# A nanobody against a bacterial plasmid stabilization protein

The target is a bacterial plasmid stabilization protein, or possibly one domain of it. The site is a mostly helical surface that mixes hydrophobic and polar side chains.

Target sequence: MKIIILAVAEQELAEAILYYNSECPGLGYELALETKESLVRINSFPDAWPPFSRTTRRCLVNRFPYGILYRKNEDEIIVYGIMHLKRNPENWSKRLKEYLSERKD

Starting nanobody (VHH): EVQLVESGGGLVQPGGSLTLSCAASGFTSTPSIMAWYRQAPGKKRELVAGVTSGGSTNYMDSVKGRFTISRDNAKNSVYLQMNSLRAEDTAVYYCAAVSFREGFPSYWGQGTLVTVSS

Co-folded model of the target and the binder:
Amino acid sequence: MKIIILAVAEQELAEAILYYNSECPGLGYELALETKESLVRINSFPDAWPPFSRTTRRCLVNRFPYGILYRKNEDEIIVYGIMHLKRNPENWSKRLKEYLSERKD
Amino acid sequence: EVQLVESGGGLVQPGGSLTLSCAASGFTSTPSIMAWYRQAPGKKRELVAGVTSGGSTNYMDSVKGRFTISRDNAKNSVYLQMNSLRAEDTAVYYCAAVSFREGFPSYWGQGTLVTVSS
């Protein structure tokens, strides 16, 4: 199954990695590894994670207060966000709308 | 194959300035993060500064206000402007990049030595 990470979600993960690396050397790379492992779990069991909205699910990243917000389409997993759990979840709905409006095919 | 090549290191007096450059090649997409790390003898490698492809930056506390990181996404290049250099800035400086679209690998350069000495 193909995983598509939206640019805003990619940017969020990049910012988180830099933050944790500045707090403790190498810690941001541990976040990156845990995020990769969560993406593997989503790809293997895309329906195993709790619903977040009518069309989305959230899989938690182990050891870090981060969640992966995604939607499964037929042969794709679309990641809208990789965000701290305290962030405003309404931004994730806007991100999906922007993605769908850009993807006219 | 991805390669990162640093340049711009050298000997400089305290209070002086240097600009480090890093050219990245072999990436199929813009790296998600480009960063500078440093390692002084007998110490762990530490993040000095990082910048995301969207332009967000992060700096270690001891270099804030003195160092500026920037990147050119079209060239896959990252730069570190180092001002008001101090003896404790002496280290080997490494360019690093992370690409999420290439499976989350970290890539490292060979390093460039910066020596701050009278």
């Amino acid at each position: 199954m193909k995983i598509i990470i939206l640019a805003v979600a990619e940017q969020e993960l990049a910012e988180a990695i830099l933050y944790y690396n500045s707090e403790c050397p190498g810690l941001g790379y541990e976040l990156a590894l845990e995020t990769k492992e969560s993406l593997v779990r989503i790809n293997s069991f895309p329906d195993a994670w709790p619903p977040f909205s009518r069309t989305t699910r959230r899989c938690l990243v182990n050891r870090f207060p981060y969640g992966i917000l995604y939607r499964k389409n037929e042969d794709e997993i679309i990641v809208y966000g990789i965000m701290h759990l305290k962030r405003n979840p309404e931004n994730w709905s806007k991100r999906l709308k922007e993605y769908l409006s850009e993807r006219k095919d | 194959e991805v390669q990162l090549v640093e340049s711009g290191g050298g000997l400089v007096q305290p209070g002086g300035s240097l600009t480090l450059s890093c050219a990245a090649s072999g990436f199929t997409s813009t790296p998600s993060i480009m960063a500078w790390y440093r390692q002084a003898p007998g110490k762990k490698r530490e993040l000095v500064a990082g910048v995301t492809s969207g332009g967000s930056t992060n700096y270690m506390d001891s270099v804030k206000g003195r160092f500026t990181i920037s990147r050119d996404n079209a060239k896959n290049s990252v730069y570190l402007q180092m001002n008001s250099l101090r003896a404790e800035d002496t280290a080997v400086y490494y360019c690093a990049a992370v690409s999420f679209r290439e499976g989350f690998p970290s890539y490292w350069g060979q390093g460039t030595l910066v020596t701050v000495s009278s």

All structures and binding outcomes here are computed, not measured. Numbering runs sequentially along each chain and follows no antibody scheme. Every swap is made in the binder and compared with the parent sequence, meaning the best design so far.

## CDR3 and CDR2 along the target's E10–L18 stretch

Trial 1 is F100D in CDR3, where the phenylalanine lies against target E10, L13, A14 and I17. If this swap is made, the binder is predicted to bind worse. No reliable pose emerges. Aspartate probably gives up hydrophobic packing while bringing a negative charge close to target E10.

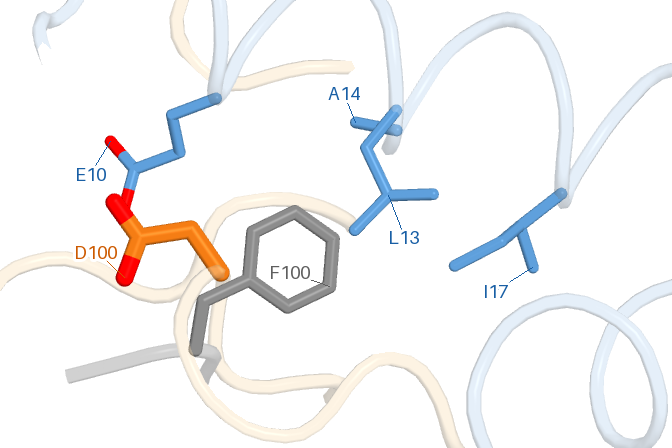
F100D laid onto the parent's pose, with the old side chain gray, the new one orange, and target E10, L13, A14 and I17 blue. Here and below, any dashes link polar atoms that lie close in one sampled model; the text counts only contacts that most of the models share.

Trial 2, T52N, replaces a CDR2 threonine that hydrogen-bonds to target Q11 and rests against Q11 and A14. Predicted binding strength is lower than for the parent sequence. The variant cannot be placed with confidence. Asparagine can also hydrogen-bond, so the loss may reflect its different shape and reach.

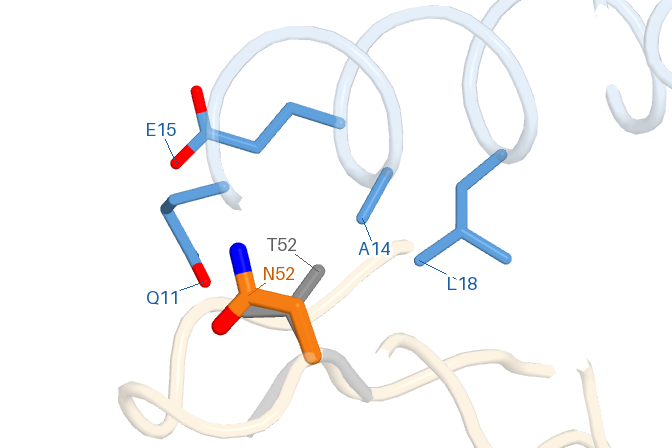
T52N laid onto the parent's pose, with target Q11, A14, E15 and L18.

Trial 3, T52S, changes the same threonine beside target Q11 and A14. Following this swap, the binder is expected to bind less tightly. Its pose is again uncertain. Serine retains the hydroxyl, which suggests that threonine's methyl group helps with packing or with orienting the hydrogen bond.

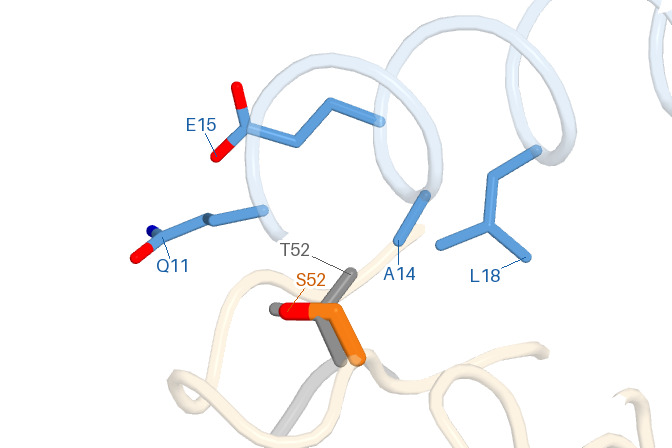
T52S with target Q11, A14, E15 and L18.

## CDR3 along the target's Y29–L39 stretch

Trial 4 is S106L, at a CDR3 serine that only grazes target Y29. If this swap is made, the binder is predicted to bind better. Leucine settles against the tyrosine, probably burying ring surface that serine is too small to cover. S106L joins the parent sequence.

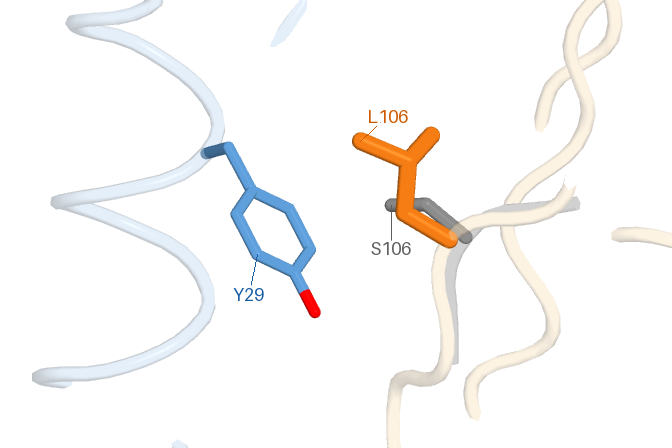
S106L with target Y29.

Trial 5, F104W, changes a CDR3 residue that contacts target L13, A32, K36 and L39 and makes a backbone hydrogen bond to target Y29. Modelled binding strength is lower than for the parent sequence. Tryptophan keeps the packing partners and adds target T35, but the hydrogen bond is gone. The larger ring may push the loop's backbone out of position.

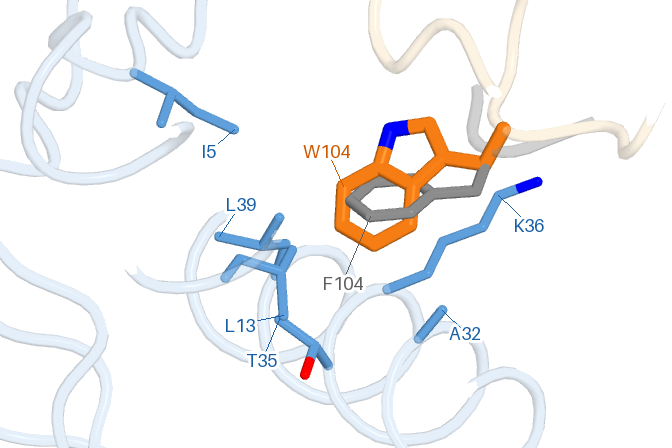
F104W with target I5, L13, A32, T35, K36 and L39.

Trial 6, F104Y, adds a hydroxyl to that same ring among target L13, A32, K36 and L39. Following this swap, the binder is expected to bind much less tightly. Tyrosine contacts target L33 instead, and binder F100 leaves target E10 and A14 while picking up A32. A largely nonpolar pocket probably cannot accommodate the hydroxyl, so the interface rearranges.

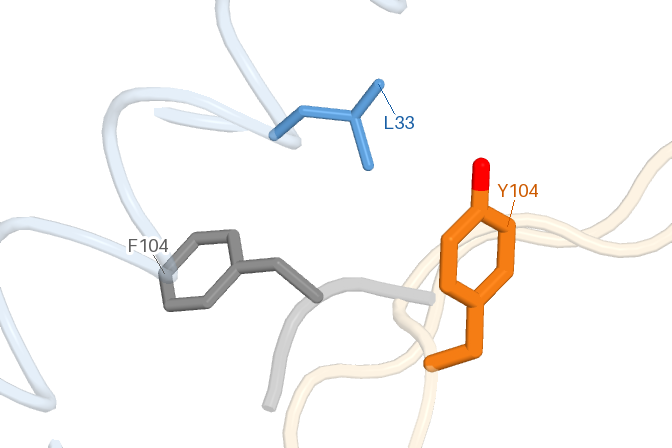
F104Y with target L33, the parent binder laid onto the new pose.

## CDR1 and CDR2 around target A14

Trial 7 is I33F in CDR1, where isoleucine sits against target A14, I17 and L18. If this swap is made, the binder is predicted to bind far worse. No dependable pose is found. Both residues are hydrophobic, so the likely problem is fitting a broad, rigid ring into isoleucine's space.

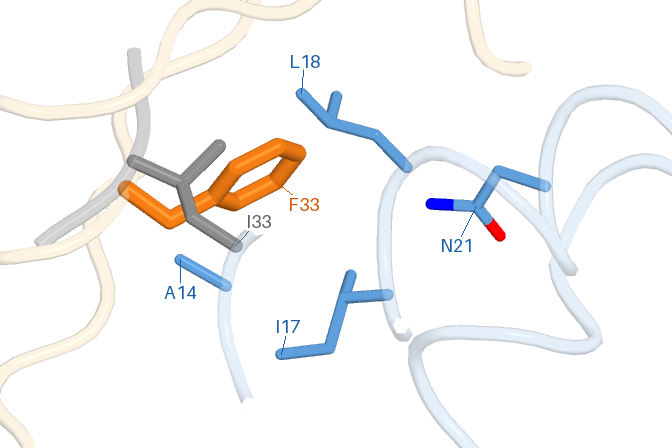
I33F with target A14, I17, L18 and N21.

Trial 8, T52Y, returns to the threonine touching target Q11 and A14. Computed binding strength is far below that of the parent sequence. The pose is unresolved, but crowding is plausible. With asparagine and serine also disfavored, this position appears to suit threonine's particular size and branching.

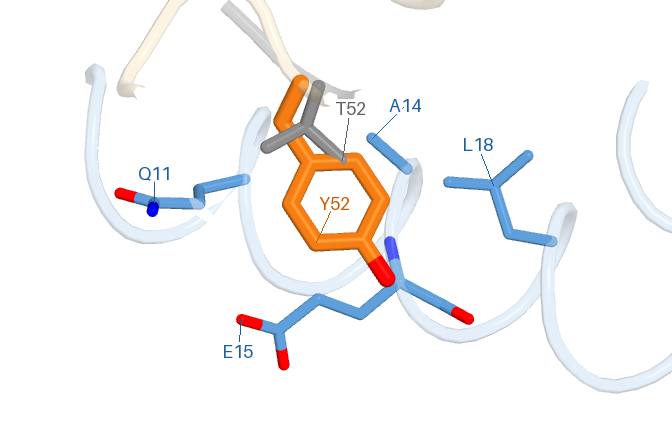
T52Y with target Q11, A14, E15 and L18.

Trial 9, S32M, replaces a CDR1 serine that touches and hydrogen-bonds to target E10. Following this swap, the binder is expected to bind far less tightly. Methionine reaches target E10, L13 and A14 but lacks that bond, and binder Y37 loses its hydrogen bond to target N21 amid other changes. The added packing apparently does not repay the disruption.

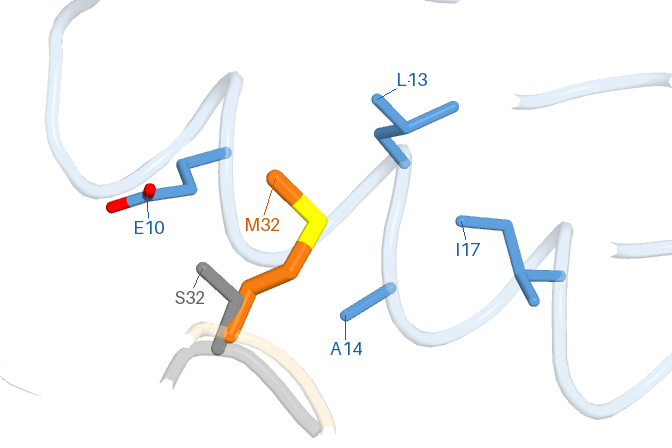
S32M with target E10, L13, A14 and I17.

## CDR3 near target K36 and Y29

Trial 10, F104G, removes the ring that lies among target L13, A32, K36 and L39. If this swap is made, the binder is predicted to bind much worse. Glycine merely brushes target K36, although binder F100 and P105 gain contacts nearby. Together with the tryptophan and tyrosine results, this points to a pocket suited to a nonpolar group of phenylalanine's size.

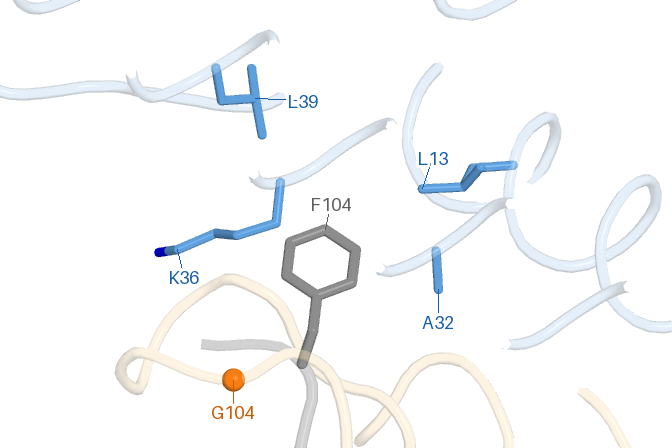
F104G with target L13, A32, K36 and L39.

Trial 11, L106F, changes the leucine resting on target Y29. Predicted binding strength is much lower than for the parent sequence. Phenylalanine rests on the same tyrosine, so the contacts do not explain the drop.

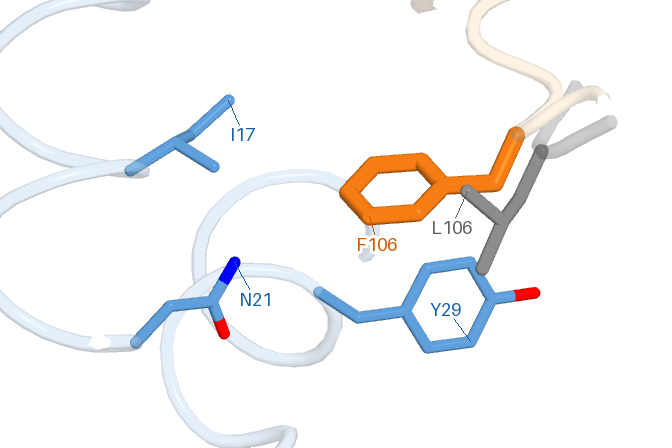
L106F with target I17, N21 and Y29.

## The surface around target I17 and L18

Trial 12 is G50R, at a CDR2 glycine that hardly reaches target L18. Following this swap, the binder is expected to bind less tightly. Arginine forms a salt bridge with target E15 and lies against L18, but the pose shifts: binder I33 loses target I17, and framework residues Y37 and L47 lose their contacts with target N21. Making room for arginine probably costs more than the new contacts return.

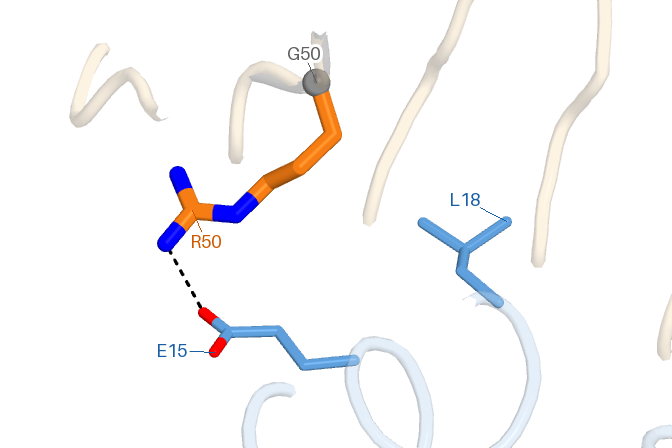
G50R with target E15 and L18, the parent binder laid onto the new pose.

Trial 13 repeats F100D, now with S106L present, at the ring covering target E10, L13, A14 and I17. If this swap is made, the binder is predicted to bind far worse. Again there is no trustworthy pose, consistent with a carboxylate being ill suited to a hydrophobic patch bordered by glutamate.

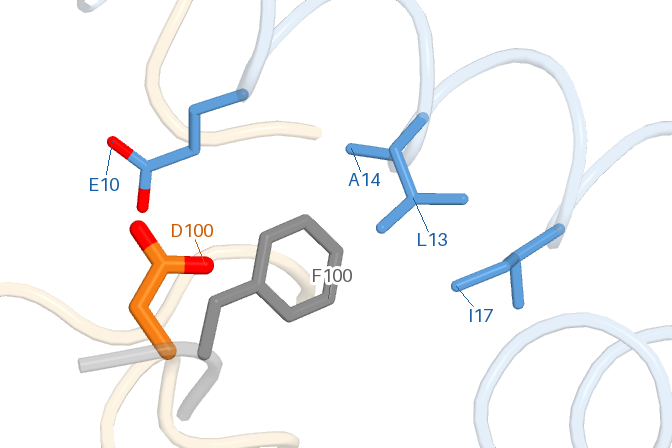
F100D laid onto the parent's pose, with target E10, L13, A14 and I17.

## CDR2 along target Q11, E15 and L18

Trial 14, S53T, alters a CDR2 serine with no consistent target contact. Modelled binding strength is far lower than for the parent sequence. Threonine just grazes target Q11, and binder L47 loses contact with target S22. These small changes do not account for so large a drop.

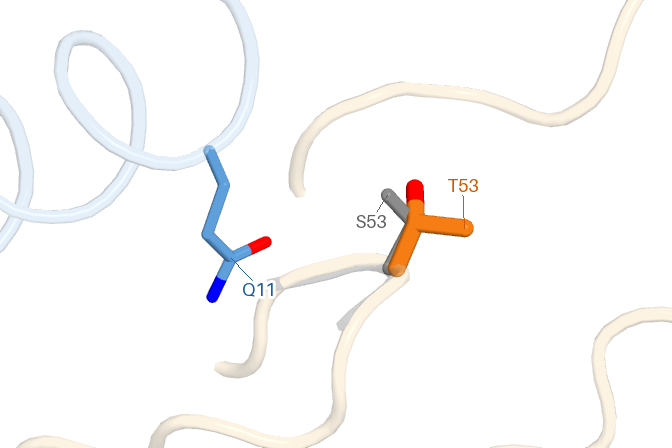
S53T with target Q11.

Trial 15, S56R, replaces a CDR2 serine that touches and hydrogen-bonds to target E15. Following this swap, the binder is expected to bind much less tightly. Arginine forms a salt bridge with that glutamate, and binder F104 gains contacts, but binder T52 stops packing against target Q11 and binder L47 leaves target S22. The long side chain may disturb the close fit of CDR2.

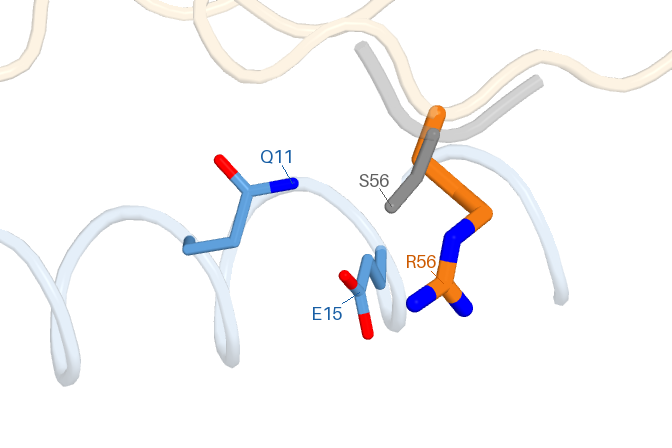
S56R with target Q11 and E15.

Trial 16, S56L, changes the same serine at target E15. If this swap is made, the binder is predicted to bind worse. Leucine touches the glutamate without hydrogen-bonding, and binder T52 again loses its packing against target Q11. Both swaps suggest that a small hydrogen-bond donor fits here better than a bulky group.

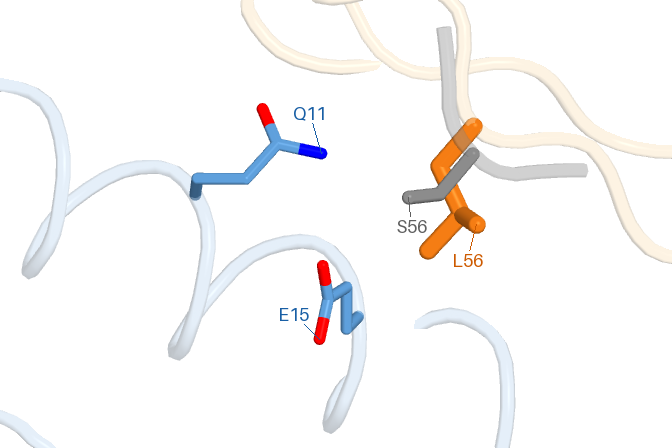
S56L with target Q11 and E15.

Trial 17 is N58R, at a CDR2 asparagine lying against target L18. Predicted binding strength is far higher than for the parent sequence. Arginine extends across target L18, Y19 and S22 with no salt bridge, so the gain probably comes from its long side chain covering more surface. N58R joins the parent sequence.

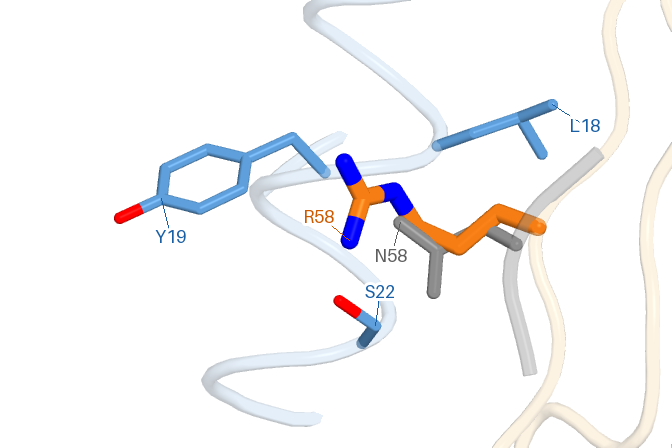
N58R with target L18, Y19 and S22.

## The whole interface

The best design is S106L/N58R. Its interface is modelled with confidence, and it is predicted to bind far better than the starting nanobody.

Final sequence: EVQLVESGGGLVQPGGSLTLSCAASGFTSTPSIMAWYRQAPGKKRELVAGVTSGGSTRYMDSVKGRFTISRDNAKNSVYLQMNSLRAEDTAVYYCAAVSFREGFPLYWGQGTLVTVSS

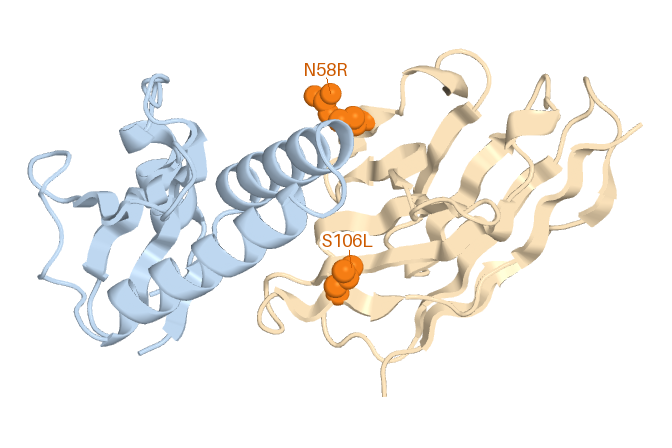
The final complex, with the target pale blue, the binder pale orange and the S106L/N58R side chains as orange spheres.

The predictions favor a closely fitted hydrophobic core on the binder: isoleucine at 33 over target A14, I17 and L18, phenylalanine at 100 over target L13, A14 and I17, and phenylalanine at 104 among target L13, A32, K36 and L39. Around it they favor small hydroxyl side chains, with binder S32, T52 and S56 hydrogen-bonding to target E10, Q11 and E15 respectively. Binder Y37 and L47, left unchanged throughout, meet target N21.

The predicted gains come from extending light contacts, with leucine at binder position 106 against target Y29 and arginine at binder position 58 along target L18, Y19 and S22. A light contact does not guarantee spare room, however, as glycine remains preferred at binder position 50 and serine at 53.

On the binder, the predictions argue against aspartate at 100, aromatic rings at 33, 52 or 106, enlarging, hydroxylating or removing the ring at 104, and replacing the small hydrogen-bonding residues. They also disfavor arginine at 50 or 56, where a salt bridge to target E15 comes at the expense of existing contacts.